Student: The target is the chloroplastic 30S ribosomal protein S6 from Rhodophyta.

Target sequence: MILNNYETIYILRPNTSEDTSIELINSYKFIIQSHGGQNIFVQHKGRRHLSFSIKNNYDGIYVQINYEGNGVIVKALEKAMKFNDSIIRYLTIRQNLTHANIVQI

Starting nanobody, numbered sequentially along the chain: QLQLVESGGGLVQPGGSLRLSCEASGFTFRSSIMGWYRQAPGKQRELVAFIDAIGNTDYADSVKGRFTISRDNAKNTVYLQMNSLRPEDTAIYYCATILRDDYDTGDTPIYWGKGTPVTVSS

A model of the two together, with the target as the first chain:
């Protein structure tokens, strides 16, 4: 199975409880690992005001998950985020990193 | 001590139904994500369905519309109702969970039950 490096960032509503945020992280870890993903690294970015353009400003609680996975994992993860009422927005970026294991093939 | 005990498997004809149960102990069930996996002979284990602590569910495309996951927090039990069963649903079905860990930013072990076999055959 070939895994790629992904980064998913999601934004929680500002009033989301700490317990809810932790439960979501555990659910997303489960989704990633249960589909064969690995090397998860979760970063709580905290409350932020992020401007994507003059018209698009989003306040909320930002969480970043880095992981090794594939398209199946990304689809499952984003589906779970899409249907969660606490999540305002999410974005996944595939990172095309070169590392020693790829070069040594 | 964490335990997951599956039951409800068996032999059933195509088109039939089964209800699997998984009784959990040794952790806080009501705050956990629970999942059902299956493994057919010679195949990799695959996720069938999961249910999170607040009741959100998801399903593999191959079972959507036929299988339903549910939970009963009073009984520490998760269920998989399997309808319209097909020969390709033949597998050992495993209950699984991941423990909540407020301090762990990386991978966390998935805990598995022993499995309950399901055979769908004429």
């Amino acid at each position: 199975m070939i895994l790629n490096n992904y980064e998913t960032i999601y934004i929680l509503r500002p009033n989301t409880s700490e317990d809810t945020s932790i439960e979501l992280i555990n659910s997303y870890k489960f989704i990633i690992q249960s589909h064969g993903g690995q090397n998860i690294f979760v970063q709580h970015k905290g409350r932020r005001h992020l401007s994507f353009s003059i018209k698009n400003n989003y306040d909320g609680i930002y969480v970043q998950i880095n992981y090794e996975g594939n398209g199946v994992i990304v689809k499952a993860l984003e589906k779970a985020m899409k249907f969660n009422d606490s999540i305002i927005r999410y974005l996944t970026i595939r990172q095309n990193l070169t590392h020693a294991n790829i070069v040594q093939i | 001590q964490l335990q997951l005990v599956e039951s409800g498997g068996g032999l059933v004809q195509p088109g039939g139904s089964l209800r699997l149960s998984c009784e959990a102990s040794g952790f806080t069930f009501r705050s956990s994500i629970m999942g059902w996996y299956r493994q057919a002979p010679g195949k990799q284990r695959e996720l069938v369905a999961f249910i999170d602590a607040i009741g959100n569910t998801d399903y593999a495309d191959s079972v959507k519309g036929r299988f339903t996951i549910s939970r009963d927090n009073a009984k520490n039990t998760v269920y998989l109702q399997m309808n319209s069963l097909r020969p390709e649903d033949t597998a050992i079905y495993y209950c699984a969970t991941i423990l909540r860990d407020d301090y762990d930013t990386g991978d966390t072990p998935i805990y598995w039950g022993k499995g309950t076999p399901v055979t769908v055959s004429s």

Tutor: Every structure and outcome here is predicted by computer, not measured in a laboratory.

Student: How does the first trial, D58S in the binder's CDR2, fare?

Tutor: It ranks about level with the start, which remains the incumbent. Asp58 forms a salt bridge with target Lys79, while serine makes no lasting contact, so that bridge appears dispensable.

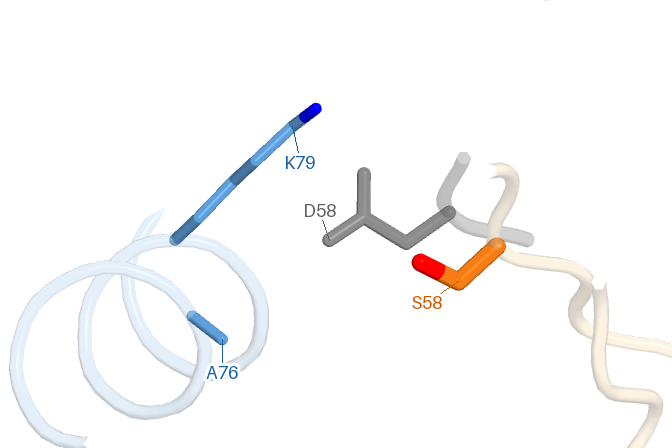
D58S near target Ala76 and Lys79, with the old side chain gray, the new one orange and target residues blue. Dashes in these pictures mark polar contacts in a single prediction; the text goes by what most predictions agree on, which may be fewer bonds.

Student: What about T105G in CDR3?

Tutor: It is inferior by the score. Thr105 rests against target Phe41 and Val42 and shares a backbone hydrogen bond with Val42. The variant has no reliable pose; glycine's flexibility may undermine that pairing with the target strand.

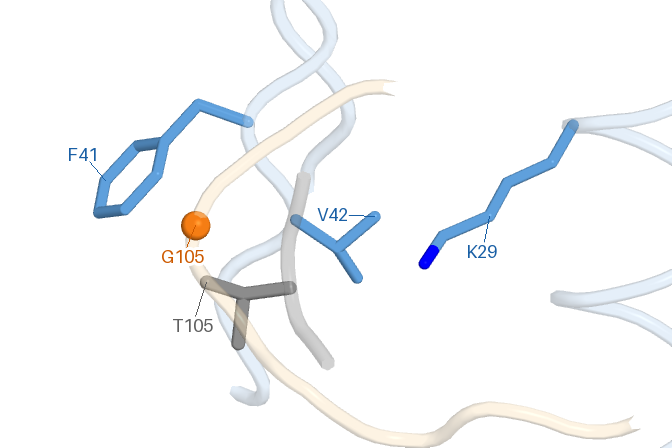
T105G laid onto the earlier pose, with target Lys29, Phe41 and Val42.

Student: And I33F in CDR1?

Tutor: That ranks lower. Ile33 sits against Ser27 and Phe30 on a target helix. With phenylalanine the binder's placement is uncertain, perhaps because the ring is too bulky there.

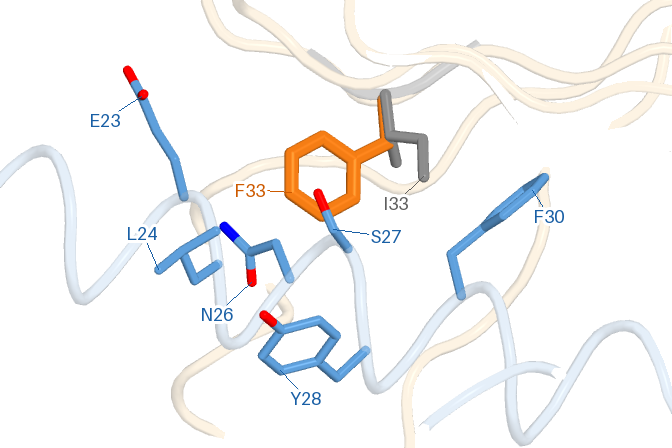
I33F laid onto the earlier pose, with target residues including Asn26, Ser27 and Phe30.

Student: What does D104A do in CDR3?

Tutor: The ranking hardly moves, so the incumbent stays. The backbone of Asp104 hydrogen-bonds to target Lys29, which alanine only grazes, and binder Ile110 loses contact with target Ser34. The acidic side chain seems unnecessary here.

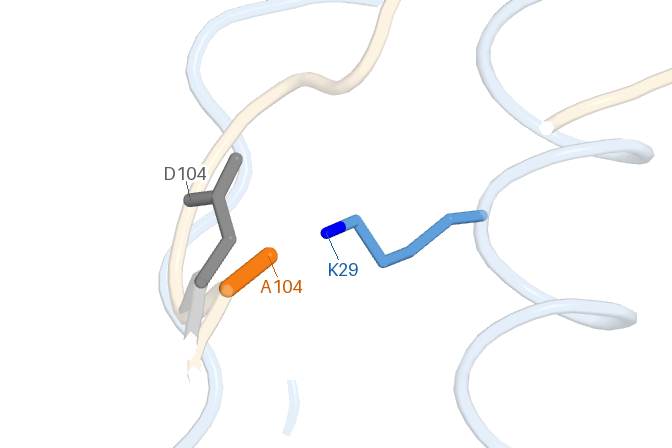
D104A beside target Lys29.

Student: How about G35F in CDR1?

Tutor: It brings a large predicted loss. Gly35 lies just within reach of target Phe30, and the variant cannot be placed with confidence. There is probably no room for a ring.

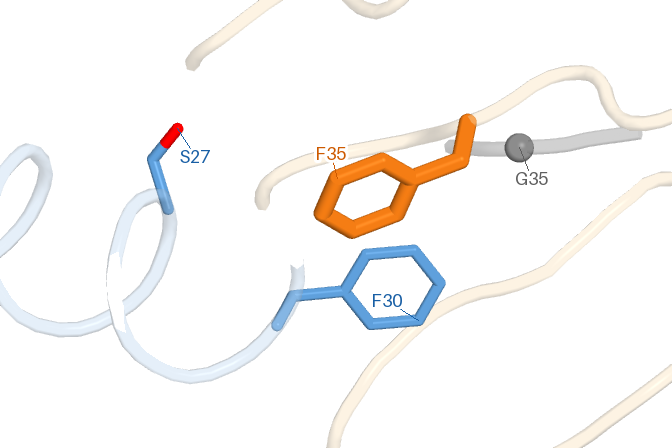
G35F with target Ser27 and Phe30.

Student: And G35Y at the same position?

Tutor: It ranks far lower too, again without a dependable pose. Both rings fare badly, which suggests that glycine's lack of a side chain leaves needed space beside target Phe30.

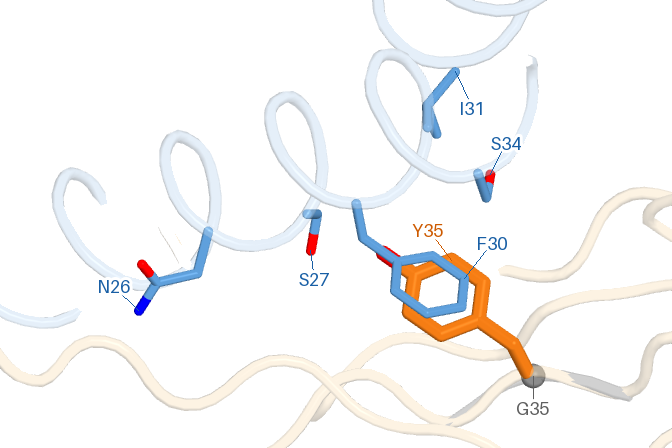
G35Y laid onto the earlier pose, with target residues including Phe30, Ile31 and Ser34.

Student: What happens with D58N in CDR2?

Tutor: It is superior by the score and becomes the incumbent. The salt bridge to target Lys79 goes, Asn58 merely brushes target Ala80, and binder Asp107 gains contact with target Gln33. Serine also removes the charge without a gain, so neutrality alone is no explanation, and the contacts leave the cause unclear.

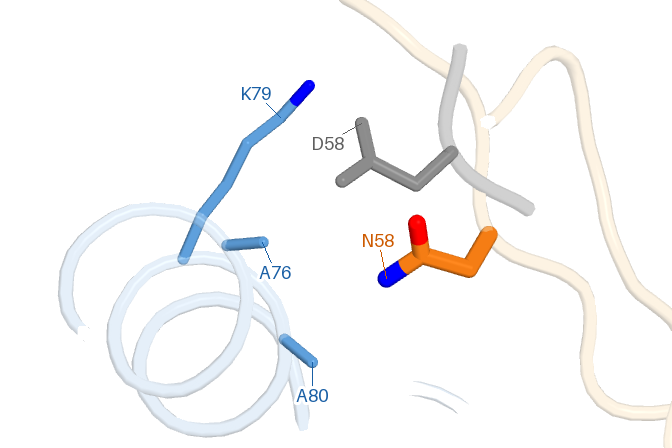
D58N with target Ala76, Lys79 and Ala80.

Student: Where does F50L, also in CDR2, rank?

Tutor: Far lower than the new incumbent. Phe50 lies against target Ser27, Phe30 and Ile31, and leucine yields no trustworthy pose. This largely hydrophobic patch may need the broad face of a ring.

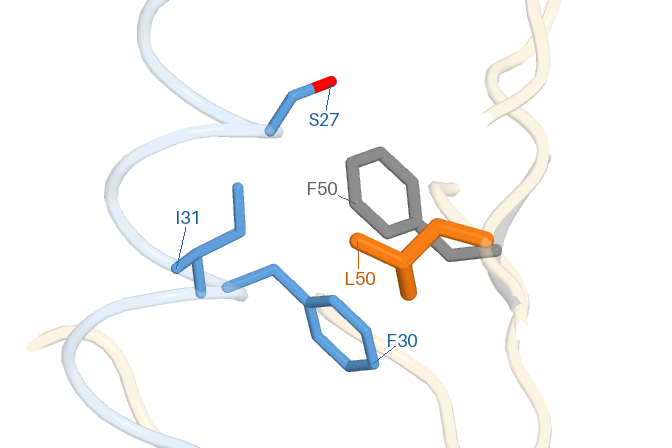
F50L laid onto the earlier pose, with target Ser27, Phe30 and Ile31.

Student: What of T97L in CDR3?

Tutor: The predicted loss is large. Thr97 only skims target Phe30, so its contacts do not explain why the variant has no settled pose. Leucine might disturb the base of the loop.

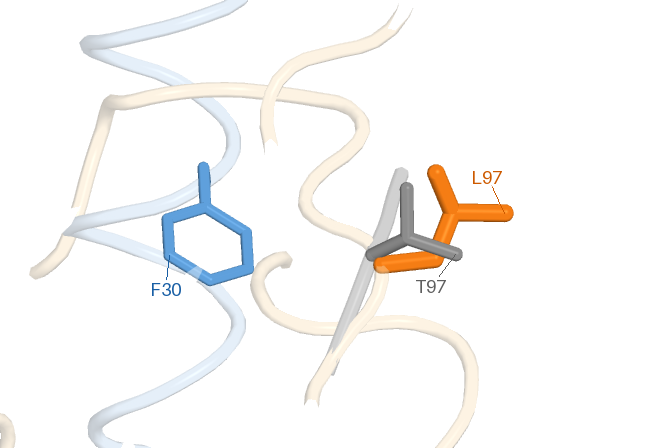
T97L laid onto the earlier pose, with target Phe30.

Student: And D107M, further along CDR3?

Tutor: It roughly ties and is not kept. Asp107 touches target Gln33 and Gln38 and hydrogen-bonds to the backbone of target Asn39 and Ile40. Methionine gives up those bonds but adds packing against Ile40, which may compensate.

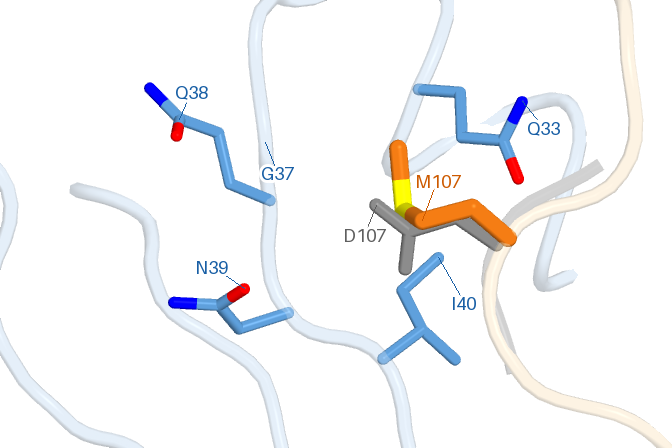
D107M with target Gln33, Gly37, Gln38, Asn39 and Ile40.

Student: How does the neighbouring change G106E do?

Tutor: It is far inferior by the score. The backbone of Gly106 hydrogen-bonds to target Lys29. Glutamate might seem a natural partner for lysine, but no convincing pose emerges; the loop may depend on glycine's small size or backbone freedom.

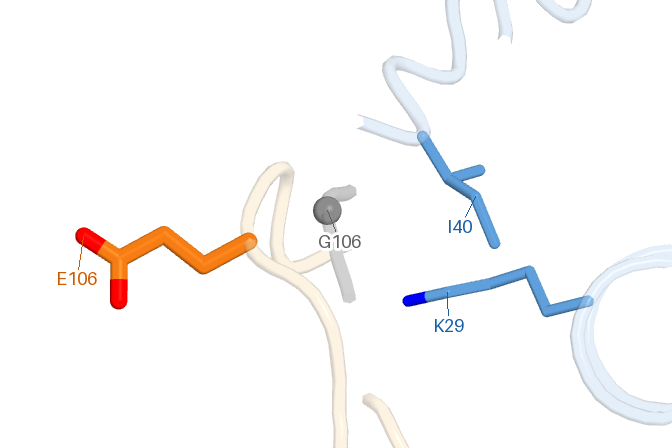
G106E with target Lys29 and Ile40.

Student: What about D107L?

Tutor: It ranks far lower, and its placement is uncertain. Leucine cannot make aspartate's hydrogen bonds to target Asn39 and Ile40, but neither can the tolerated methionine. Shape is the likelier cause, since a branched side chain may fail where a slender, flexible one fits.

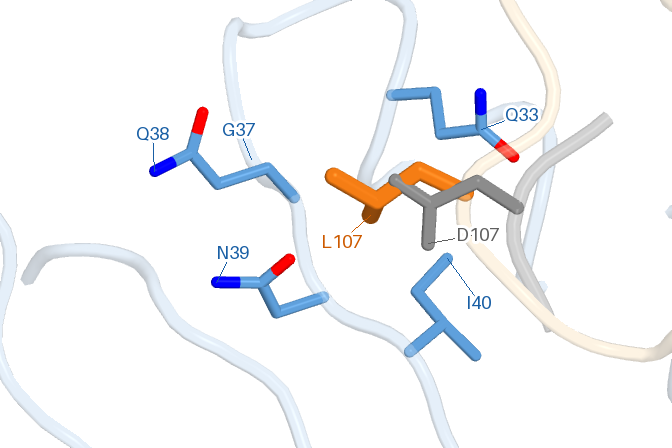
D107L laid onto the earlier pose, with target Gln33, Gly37, Gln38, Asn39 and Ile40.

Student: And Y59D in CDR2?

Tutor: It comes out about even, leaving the incumbent in place. Tyr59 hydrogen-bonds through its backbone to target Lys79, which aspartate scarcely reaches. Neither the ring nor that bond appears important.

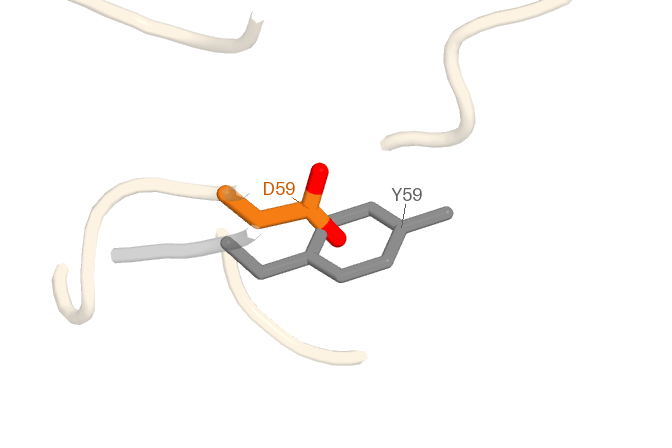
Y59D, with no target residue close enough to be drawn.

Student: What comes of D102K in CDR3?

Tutor: A predicted loss. Lysine keeps aspartate's contact with target Ile22 and adds a salt bridge to target Glu18, but binder Ile98 loses its packing against target Lys29. The new charge pair may come at the expense of the loop's fit.

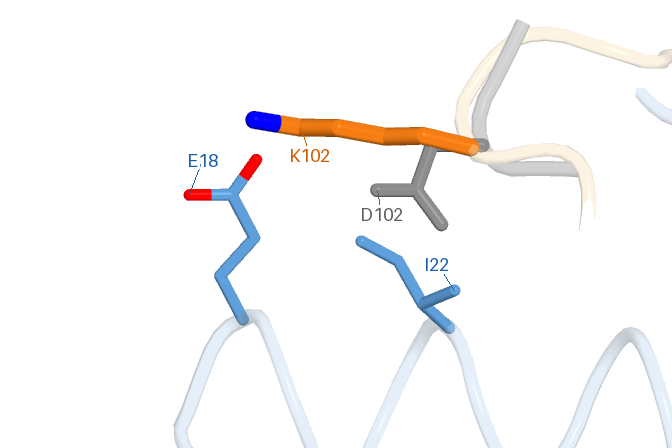
D102K with target Glu18 and Ile22.

Student: How does I33T in CDR1 compare?

Tutor: It is inferior by the score. In the incumbent, Ile33 covers target Asn26, Ser27 and Phe30, while the smaller, more polar threonine reaches only Phe30. Since phenylalanine also loses, a medium-sized hydrophobic side chain seems to suit this spot.

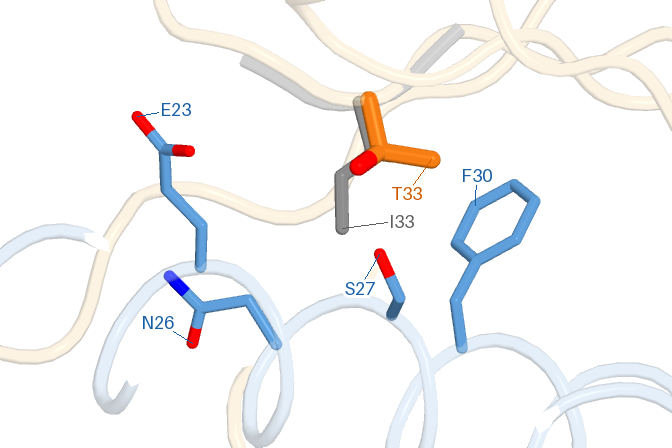
I33T with target Glu23, Asn26, Ser27 and Phe30.

Student: And T108G in CDR3?

Tutor: That ranks far lower. Thr108 hydrogen-bonds to target Lys29 and, through its backbone, to target Gln33. Glycine leaves no reliable pose, plausibly because it removes the hydroxyl and loosens the loop.

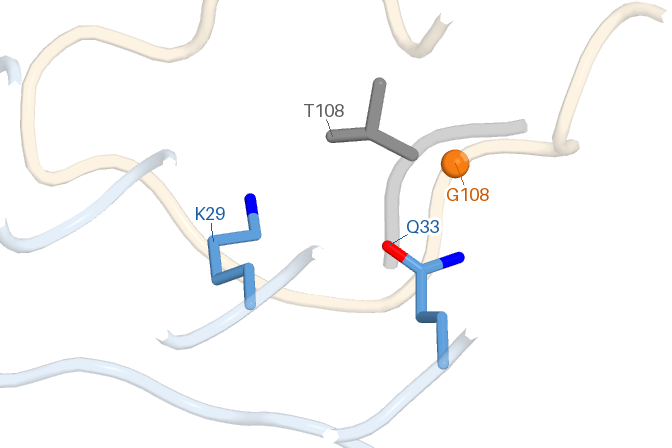
T108G with target Lys29 and Gln33.

Student: What does I110F do, near the end of CDR3?

Tutor: It gives a predicted gain and joins D58N in the incumbent. Like isoleucine, Phe110 meets target Phe30, Gln33 and Ser34, and its ring may cover that surface more fully. The binder's framework contacts also change: Gln44, Arg45 and Leu47 pick up target Met1, His35 and Phe30 respectively, while binder Tyr37 loses its contact with Phe30 and its hydrogen bond to Ser34.

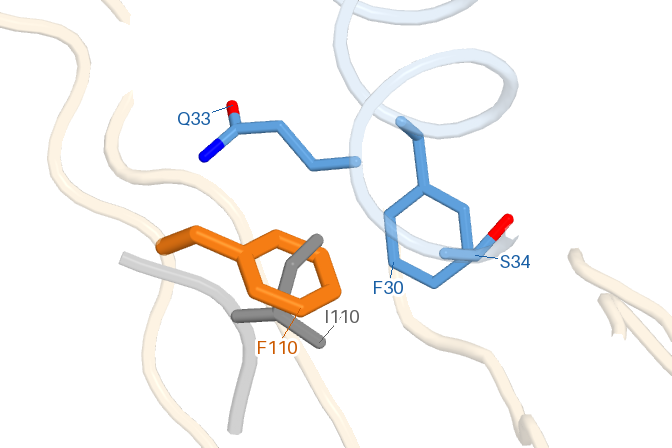
I110F with target Phe30, Gln33 and Ser34.

Student: How about F50H in CDR2?

Tutor: It is far inferior by the score. Histidine retains the contacts with target Ser27, Phe30 and Ile31 and even adds a hydrogen bond to Ser27, so contacts alone do not explain the loss. A smaller, polar ring may be a poor match for this hydrophobic patch.

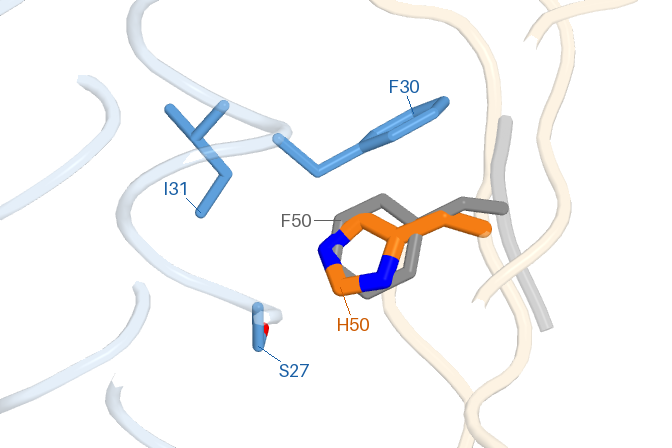
F50H with target Ser27, Phe30 and Ile31.

Student: And F50Y?

Tutor: It ranks higher and becomes the incumbent. Tyr50 keeps target Phe30 and Ile31, trades Ser27 for Ser34 and His35, and hydrogen-bonds to His35. The pose shifts: binder Ser31, Ile33 and Ile54 gain target Glu23, Ile31 and Phe83 respectively, while the framework contacts that came with I110F disappear. Unlike leucine or histidine, tyrosine preserves the six-membered ring, probably maintaining the packing while its hydroxyl adds a polar contact.

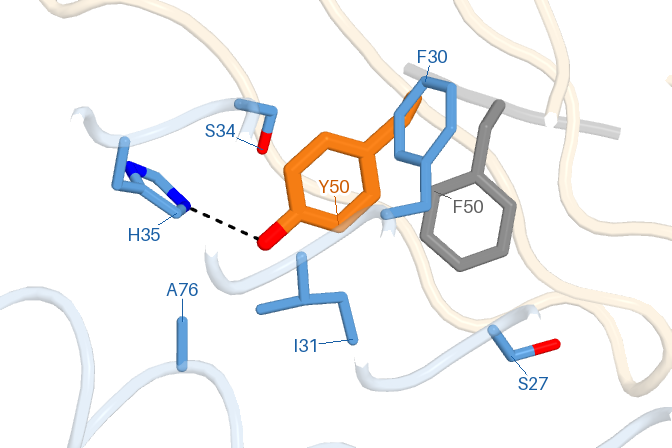
F50Y with target Ser27, Phe30, Ile31, Ser34, His35 and Ala76.

Student: Which design is best overall?

Tutor: F50Y+D58N+I110F, which ranks far higher than the start and has a confidently predicted interface.

Its sequence is: QLQLVESGGGLVQPGGSLRLSCEASGFTFRSSIMGWYRQAPGKQRELVAYIDAIGNTNYADSVKGRFTISRDNAKNTVYLQMNSLRPEDTAIYYCATILRDDYDTGDTPFYWGKGTPVTVSS

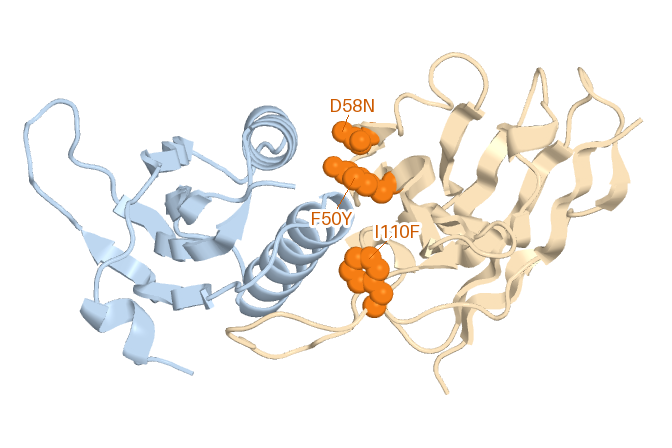
The final complex, with the target pale blue, the binder pale orange and the side chains of F50Y+D58N+I110F as orange spheres.

Student: What does this target want from a binder?

Tutor: The predictions favor a close hydrophobic fit around target Phe30 and its helix. On the binder, that means isoleucine at 33 and 98, phenylalanine at 110, and tyrosine at 50, which also reaches target His35. Gly35 appears to leave the necessary room.

They also favor a CDR3 that keeps its hydrogen bonds: Thr105 to the backbone of target Val42, and Gly106 and Thr108 to target Lys29. Binder position 107 accepts aspartate or methionine. Binder Tyr103 lies against target Ile22, Ile25 and His44 in the final model, though no trial tests it. Asparagine is preferred at binder position 58, where a salt bridge seems unnecessary.

In the binder, the predictions argue against rings at 33 or 35, threonine at 33, leucine or histidine at 50, leucine at 97 or 107, and glycine at 105 or 108. They also disfavor lysine at 102 and glutamate at 106, even though each has an opposite charge nearby on the target.